# Mutating a nanobody against the chaperone NapD

The target is NapD, a chaperone from Simiduia; the sequence used may be one domain of it.

Target sequence: MATSRIEPAHHIASLVIQFKAEHRTALHHFIDNFTGAEIGVEENSKMVILITSESQQTIVDFIDQVQLRTGVLSANLVYHFSEAETSTQGAQHETA

The site lies mostly on β-strands, mixing hydrophobic side chains with polar and charged ones. The binder is a 112-residue nanobody, numbered sequentially along its chain rather than by an antibody scheme.

Starting design: EVQLVESGGGLVQAGGSLRLSCVASGISSNVDFMAWYRQPPGNERDWVATILGHYILYADSVKGRFTVSRDNAKNTLYLQMNSLEPEDTATYYCWDIFHQIWGQGTLVTVSS

Computed backbone of the complex, before any changes:
Amino acid sequence: MATSRIEPAHHIASLVIQFKAEHRTALHHFIDNFTGAEIGVEENSKMVILITSESQQTIVDFIDQVQLRTGVLSANLVYHFSEAETSTQGAQHETA
Amino acid sequence: EVQLVESGGGLVQAGGSLRLSCVASGISSNVDFMAWYRQPPGNERDWVATILGHYILYADSVKGRFTVSRDNAKNTLYLQMNSLEPEDTATYYCWDIFHQIWGQGTLVTVSS
């Protein structure tokens, strides 16, 4: 069987989100329903998010949507890697 | 409460190998979202590699020579460095993405 394959750019991004505790459940629901997004680590109303996508726009859309949610204090992109491009673009964001 | 301690640095001849360790300790510590950086003498910190859950990403300058691995039971992140070159001389640091903290560093000196 020939599977239908698209060879797109693979994008892997990680964000750190800080949020108000009373909005945790709504934020979890949003993330759980956002295709390609998952919570990596969470403690003390702070979480690391991993996003994988075939499109950079999906990462932009996630950031834009999550930043607008009630109770989200900050959403900072820490890493953005693209496997379809030259490998040196993978570390574009400052880390502490 | 979270602390990172790097070890395993030292003096090695060009072409040699070293394995660095980064032990994470403290409440809620883990090594699933971590990075390695290095600071050559007199220069800025450079990105080396990052682990994001199942994904491991490398800087071009180290691809094929360096390998990141982890031992979750020991809360330890490793950097296996092979085919070392004098340009790899640096203090190597691990970095915790969630806690935004650095270790103290371990010095690697590669002699020609």
């Amino acid at each position: 069987m020939a599977t239908s394959r698209i060879e797109p750019a693979h994008h892997i991004a990680s964000l750190v989100i800080q949020f108000k505790a009373e909005h945790r459940t709504a934020l979890h629901h949003f993330i759980d329903n956002f295709t390609g997004a998952e919570i990596g680590v969470e403690e003390n109303s702070k979480m690391v998010i991993l996003i994988t996508s075939e499109s950079q726009q999906t990462i932009v859309d996630f950031i834009d949507q999550v930043q607008l949610r009630t109770g989200v204090l900050s959403a900072n992109l820490v890493y953005h890697f693209s496997e379809a491009e030259t490998s040196t673009q993978g570390a574009q964001h400052e880390t502490a | 409460e979270v602390q990172l301690v790097e070890s395993g640095g030292g003096l090695v001849q060009a072409g040699g190998s070293l394995r660095l360790s980064c032990v994470a300790s403290g409440i809620s510590s883990n090594v699933d979202f971590m990075a390695w950086y290095r600071q050559p003498p007199g220069n800025e910190r450079d990105w080396v590699a990052t682990i994001l859950g199942h994904y491991i990403l490398y800087a071009d300058s180290v691809k094929g020579r360096f390998t990141v691995s982890r031992d979750n039971a020991k809360n330890t992140l490793y950097l296996q460095m092979n085919s070392l070159e004098p340009e790899d001389t640096a203090t190597y640091y691990c970095w915790d993405i969630f806690h935004q903290i650095w270790g103290q560093g371990t010095l690697v000196t590669v002699s020609s």

All structures and binding effects here come from computation, not experiment. Each trial mutates the working design, the best so far, and is compared with it.

## Trial 1: F33L

What happens when leucine replaces Phe33 in CDR1? The mutation is predicted to destabilize the complex greatly. Phe33 rests against the target's Gly40, Val41 and Val48, whereas the variant has no reliable placement. Glycine leaves the strand's backbone exposed, and a flat ring probably covers it better than a branched chain.

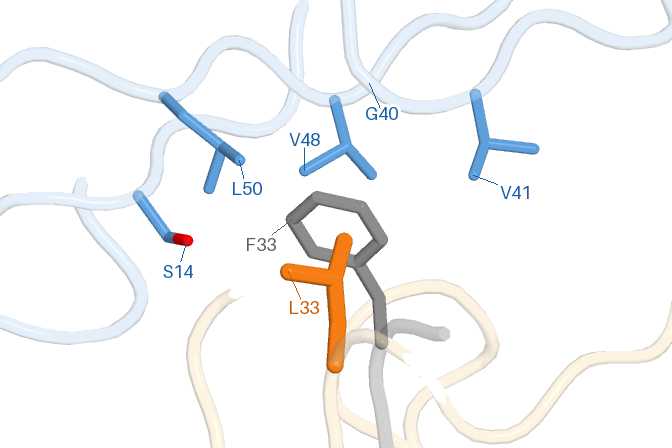
F33L near target Gly40, Val41 and Val48, with the old side chain gray, the new one orange and target residues blue. In every panel, a dashed line is a polar contact in that particular model; the text counts only contacts that most of the models share.

## Trial 2: L52M, Y55M, Q100K

How do two CDR2 methionines fare alongside a CDR3 lysine? The variant ranks far worse. Leu52 lies against target Ser14, Leu50 and Phe81, and Tyr55 against target Ile12, Leu50 and Thr52; Gln100 only grazes target Val16. Flexible methionines may fit this patch poorly, but the variant's position is uncertain and no mutation is isolated.

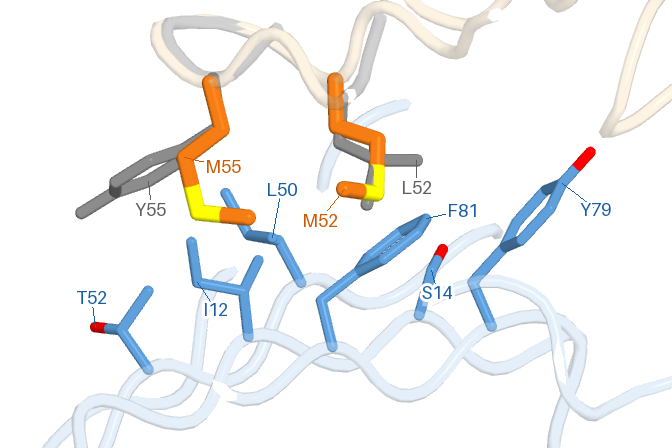
L52M and Y55M, overlaid on the earlier pose, near target Ile12, Leu50 and Phe81.

## Trial 3: T50S, L52Y, Q100T

What about serine and tyrosine in CDR2, with threonine in CDR3? This is a large predicted loss, with no dependable binding pose. Thr50 hydrogen-bonds to target Tyr79 and packs against both it and Phe81. Serine keeps the hydroxyl but lacks the methyl, while tyrosine may crowd the space Leu52 fills. Either, or Q100T, could be responsible.

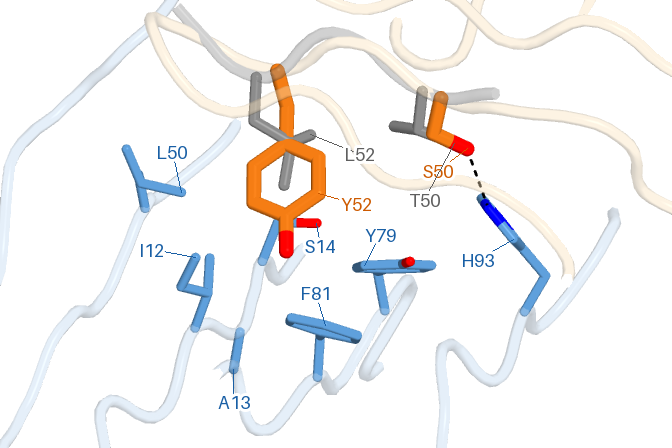
T50S and L52Y near target Ser14, Leu50, Tyr79 and Phe81.

## Trial 4: I56L, L57F

How does the binder respond to these adjacent CDR2 mutations? It is predicted to bind more tightly, and both are carried forward. Position 56 makes no lasting contact before or after. Phe57 meets target Ile12 and Phe81 as leucine did, plausibly with more hydrophobic surface, and binder Ile97 gains contact with target Val78. The pair shares the credit.

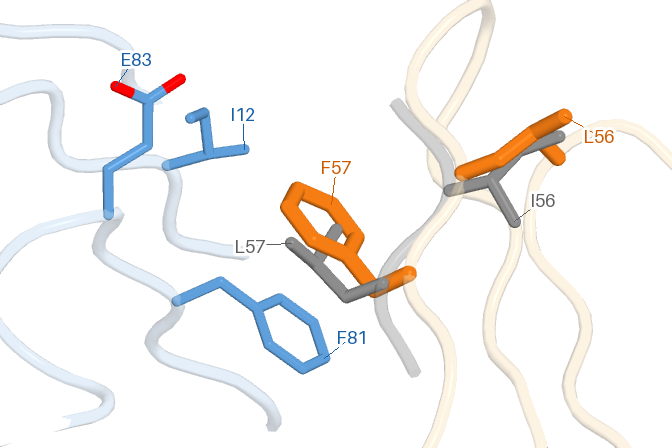
I56L and L57F near target Ile12 and Phe81.

## Trial 5: S28G, I97V, F98E

What follows from glycine in CDR1 with valine and glutamate in CDR3? The variant ranks much worse and cannot be placed with confidence. Glycine removes the Ser28 hydroxyl beside its hydrogen-bond partner, target Glu43. Valine shortens Ile97, which touches target Val48, Val78 and Tyr79. Phe98 spans target Val41 to Glu43 and Lys46 to Val48, where a new glutamate might be repelled by the acidic side chains.

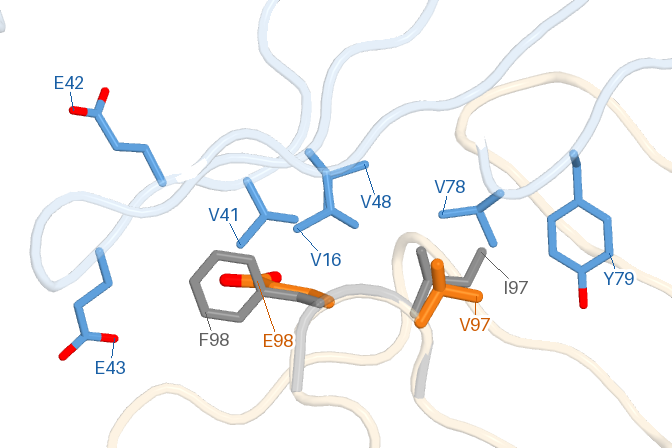
I97V and F98E, overlaid on the earlier pose, near target Glu42, Glu43, Val48 and Tyr79.

## Trial 6: N30M, Y55M, I97L

What does one mutation in each CDR do? Together they are predicted to destabilize the complex severely, and no clear pose emerges. Asn30 only brushes target Val41, so losing the Tyr55 ring or reshaping Ile97 seems a likelier cause. Y55M also appears in trial 2, but never alone.

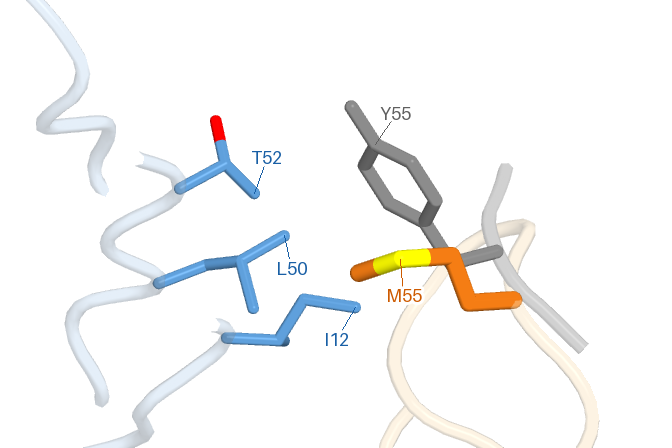
Y55M near target Ile12, Leu50 and Thr52.

## Trial 7: N30K

How does lysine fare at CDR1 position 30? It brings a predicted gain and joins the working design. Where asparagine hardly reaches target Val41, lysine packs against it, probably through its long hydrocarbon stem. Framework Trp47 also picks up target Ala91.

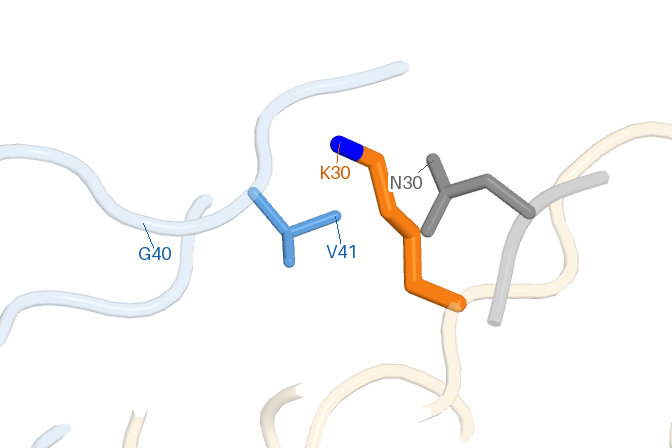
N30K near target Gly40 and Val41.

## Trial 8: H54D, F98W

What if CDR2 takes an aspartate and CDR3 a tryptophan? The variant is predicted to bind far more weakly, with no trustworthy pose. His54 makes only glancing contact with target Ala2, but Phe98 packs broadly and hydrogen-bonds through its backbone to target Lys46. Tryptophan may be too bulky there, though the added negative charge could also matter.

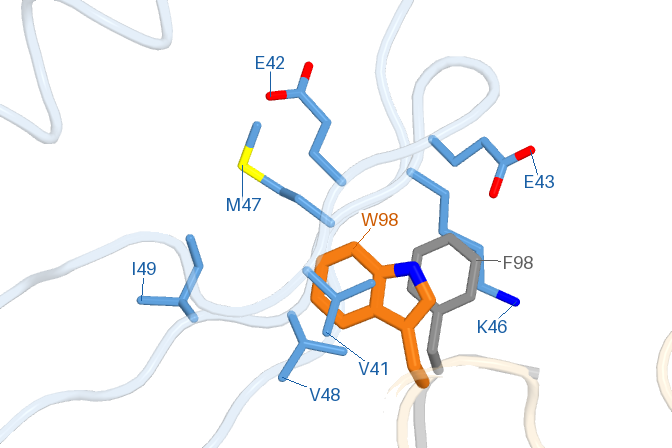
F98W, overlaid on the earlier pose, near target Val41, Glu43, Lys46 and Val48.

## Trial 9: W95S

What comes of exchanging Trp95 in CDR3 for serine? A large predicted loss results. Tryptophan lies against target Val78 and Tyr79, while serine holds no steady contact, and binder Ile97 loses target Val48. The large ring appears both to cover hydrophobic surface and to support its neighbor.

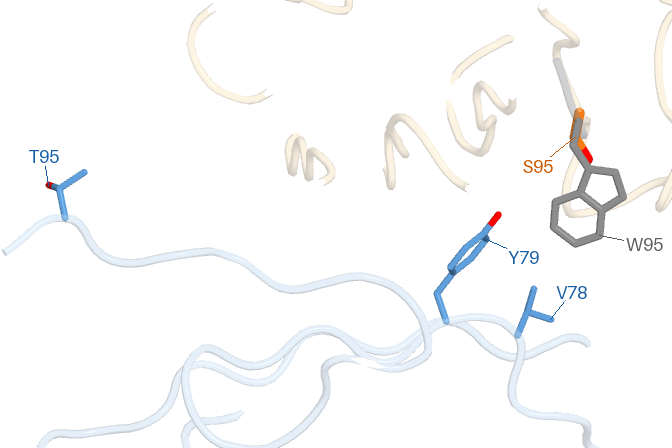
W95S near target Val78 and Tyr79.

## Trial 10: F57Y

What does a hydroxyl on the CDR2 Phe57 ring do? The variant ranks far worse. Tyrosine keeps the packing against target Ile12 and Phe81 and even adds a hydrogen bond to target Glu83, so the contacts do not explain the result. The cost of stripping water from these polar groups is one possibility.

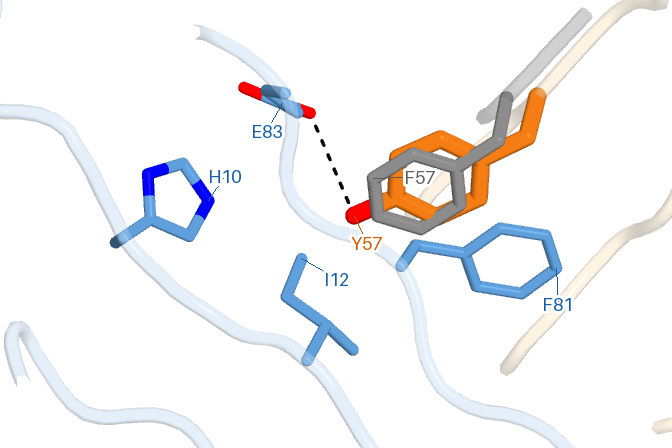
F57Y near target Ile12, Phe81 and Glu83.

## Trial 11: L52P, F57M

How do proline and methionine suit CDR2? They are predicted to destabilize the complex sharply. Met57 retains phenylalanine's partners, but Pro52 keeps only target Tyr79, giving up Ser14, Leu50 and Phe81. Target Tyr79 also loses its hydrogen bond from binder Tyr37 and its packing with binder Trp95. Proline's short, constrained ring is the likelier culprit, though it is not tested alone.

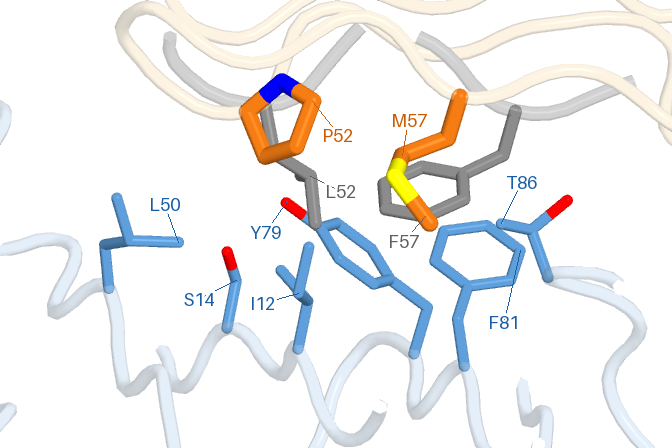
L52P and F57M near target Ile12, Leu50, Tyr79 and Phe81.

## Trial 12: Y55F

What changes when Tyr55 in CDR2 loses its hydroxyl? The ranking stays about level, and the working design keeps tyrosine. The ring still meets target Ile12, Leu50 and Thr52, although the pose shifts, position 55 leaves target Ala2 and binder Trp47 leaves target Ala91. The hydroxyl seems dispensable.

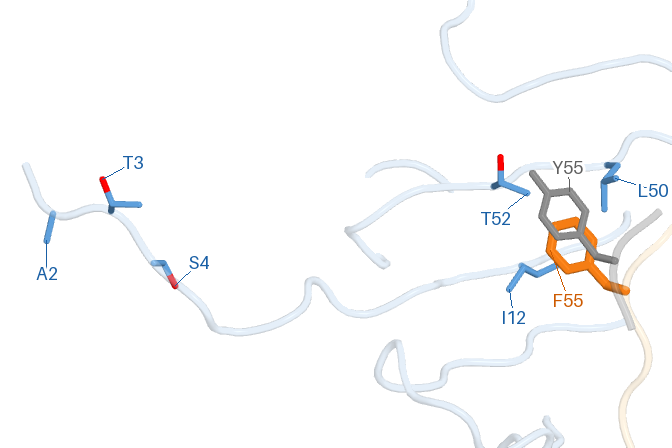
Y55F near target Ala2, Ile12, Leu50 and Thr52.

## Trial 13: F57G, Y58I, I97L

What about glycine and isoleucine in CDR2, plus leucine in CDR3? Binding is predicted to be much weaker. Gly57 has no side chain to reach target Ile12 and Phe81, position 58 remains without steady contact, and Leu97 merely skims target Val16, Val78 and Tyr79. The binder shifts: its Tyr55 now hydrogen-bonds to target Tyr79 while its Tyr37 no longer does, and its Phe33 and Trp47 lose packing. Reduced hydrophobic coverage probably unseats it.

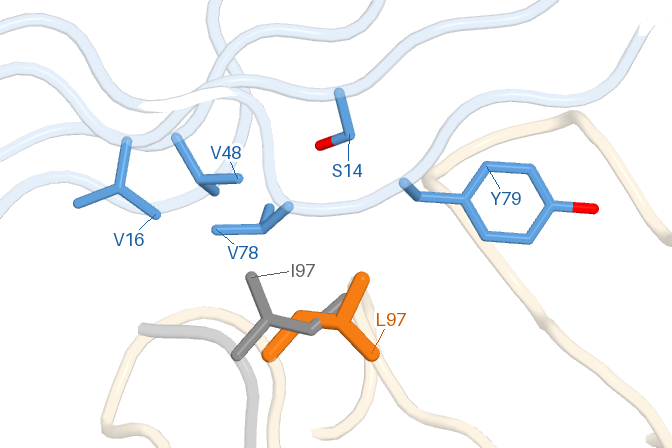
I97L near target Val16, Val48, Val78 and Tyr79.

## Trial 14: F33Y, F98Y

How do tyrosines in CDR1 and CDR3 compare with phenylalanines? They rank far worse. Tyr33 keeps target Gly40, Val41 and Val48. Tyr98 adds a hydrogen bond to the backbone of target Glu43 but loses Glu42 and Met47, and the pose shifts. Accommodating that hydroxyl may pull the binder out of position.

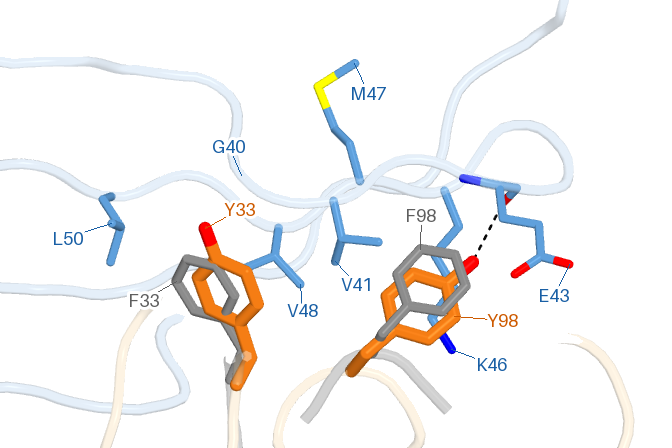
F33Y and F98Y near target Gly40, Val41, Glu43, Lys46 and Val48.

## Trial 15: H54Y, Y55F, F98S

What results from two aromatic swaps in CDR2 and a CDR3 serine? The predicted loss is large, and the binding pose is unresolved. Y55F alone is roughly neutral, which points toward the other mutations. Serine could hardly replace Phe98's packing around target Val41 and Val48, though Tyr54 may contribute.

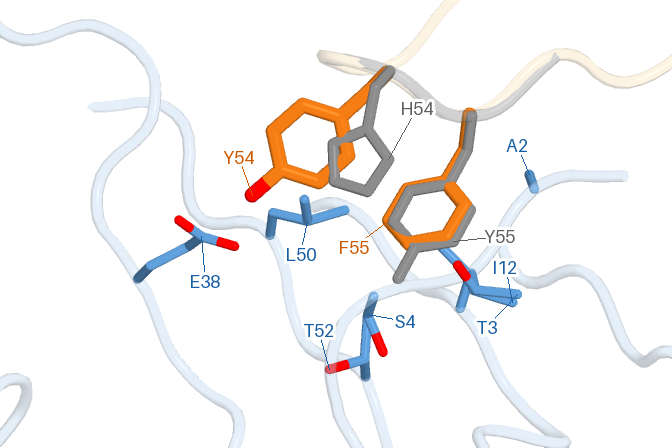
H54Y and Y55F, overlaid on the earlier pose, near target Ile12, Glu38 and Leu50.

## Trial 16: F33Y, H54R, F98L

How do a CDR1 tyrosine, a CDR2 arginine and a CDR3 leucine combine? They are predicted to stabilize the complex, and all are kept. Tyr33 preserves phenylalanine's contacts. Arg54 forms a salt bridge with target Glu38, where histidine only grazed Ala2. Leu98 gives up target Glu42 and the backbone bond to Lys46 but retains the remaining packing. Binder Ser28, through its backbone, and His99 gain hydrogen bonds to target Glu43.

No mutation is isolated, but Tyr33's presence here suggests that Tyr98 is the problem in trial 14.

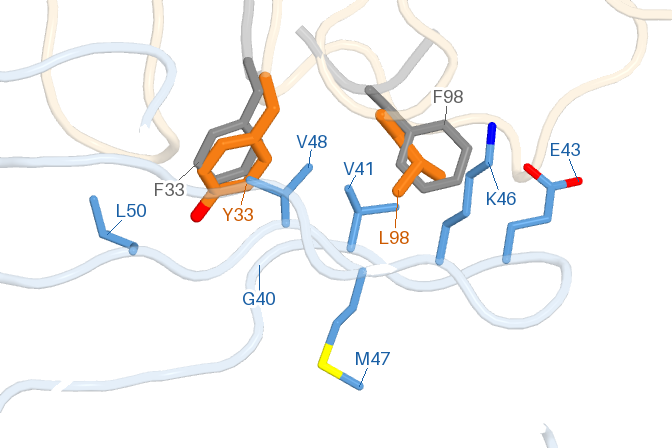
F33Y and F98L near target Gly40, Val41, Lys46, Met47 and Val48.

## The final design

The best design comes from trial 16 and carries N30K, F33Y, H54R, I56L, L57F and F98L. It ranks far better than the start, with a confidently predicted interface, although Lys30 is no longer among its main contacts.

Final sequence: EVQLVESGGGLVQAGGSLRLSCVASGISSKVDYMAWYRQPPGNERDWVATILGRYLFYADSVKGRFTVSRDNAKNTLYLQMNSLEPEDTATYYCWDILHQIWGQGTLVTVSS

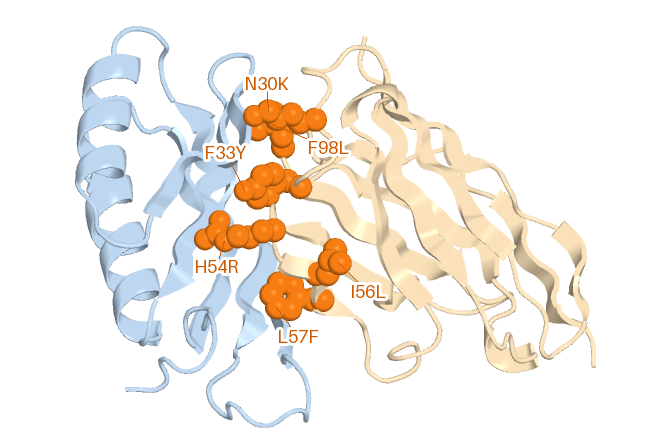
The final complex, with the target pale blue, the binder pale orange and side chains that differ from the start as orange spheres.

## What this target wants

The predictions favor broad hydrophobic coverage of the strands. The binder does best with an aromatic ring at 33 over target Gly40, Val41 and Val48, and with Trp95 and Ile97 against target Val78 and Tyr79. Binder Leu52, Phe57 and either tyrosine or phenylalanine at 55 cover the patch around target Ile12, Leu50 and Phe81, helped by framework Trp47. Position 98 suits leucine or phenylalanine.

Favored polar contacts are binder Tyr37 and Thr50 with target Tyr79, binder Arg54 with target Glu38, and binder Ser28 and His99 with target Glu43.

The clearest mutations to avoid are F33L, W95S and F57Y, each a large predicted loss alone. Replacing Leu52 or Ile97, putting methionine at 55, or placing a polar or bulkier residue at 98 also looks unfavorable, though only combinations test these. An extra hydrogen bond does not by itself promise tighter predicted binding.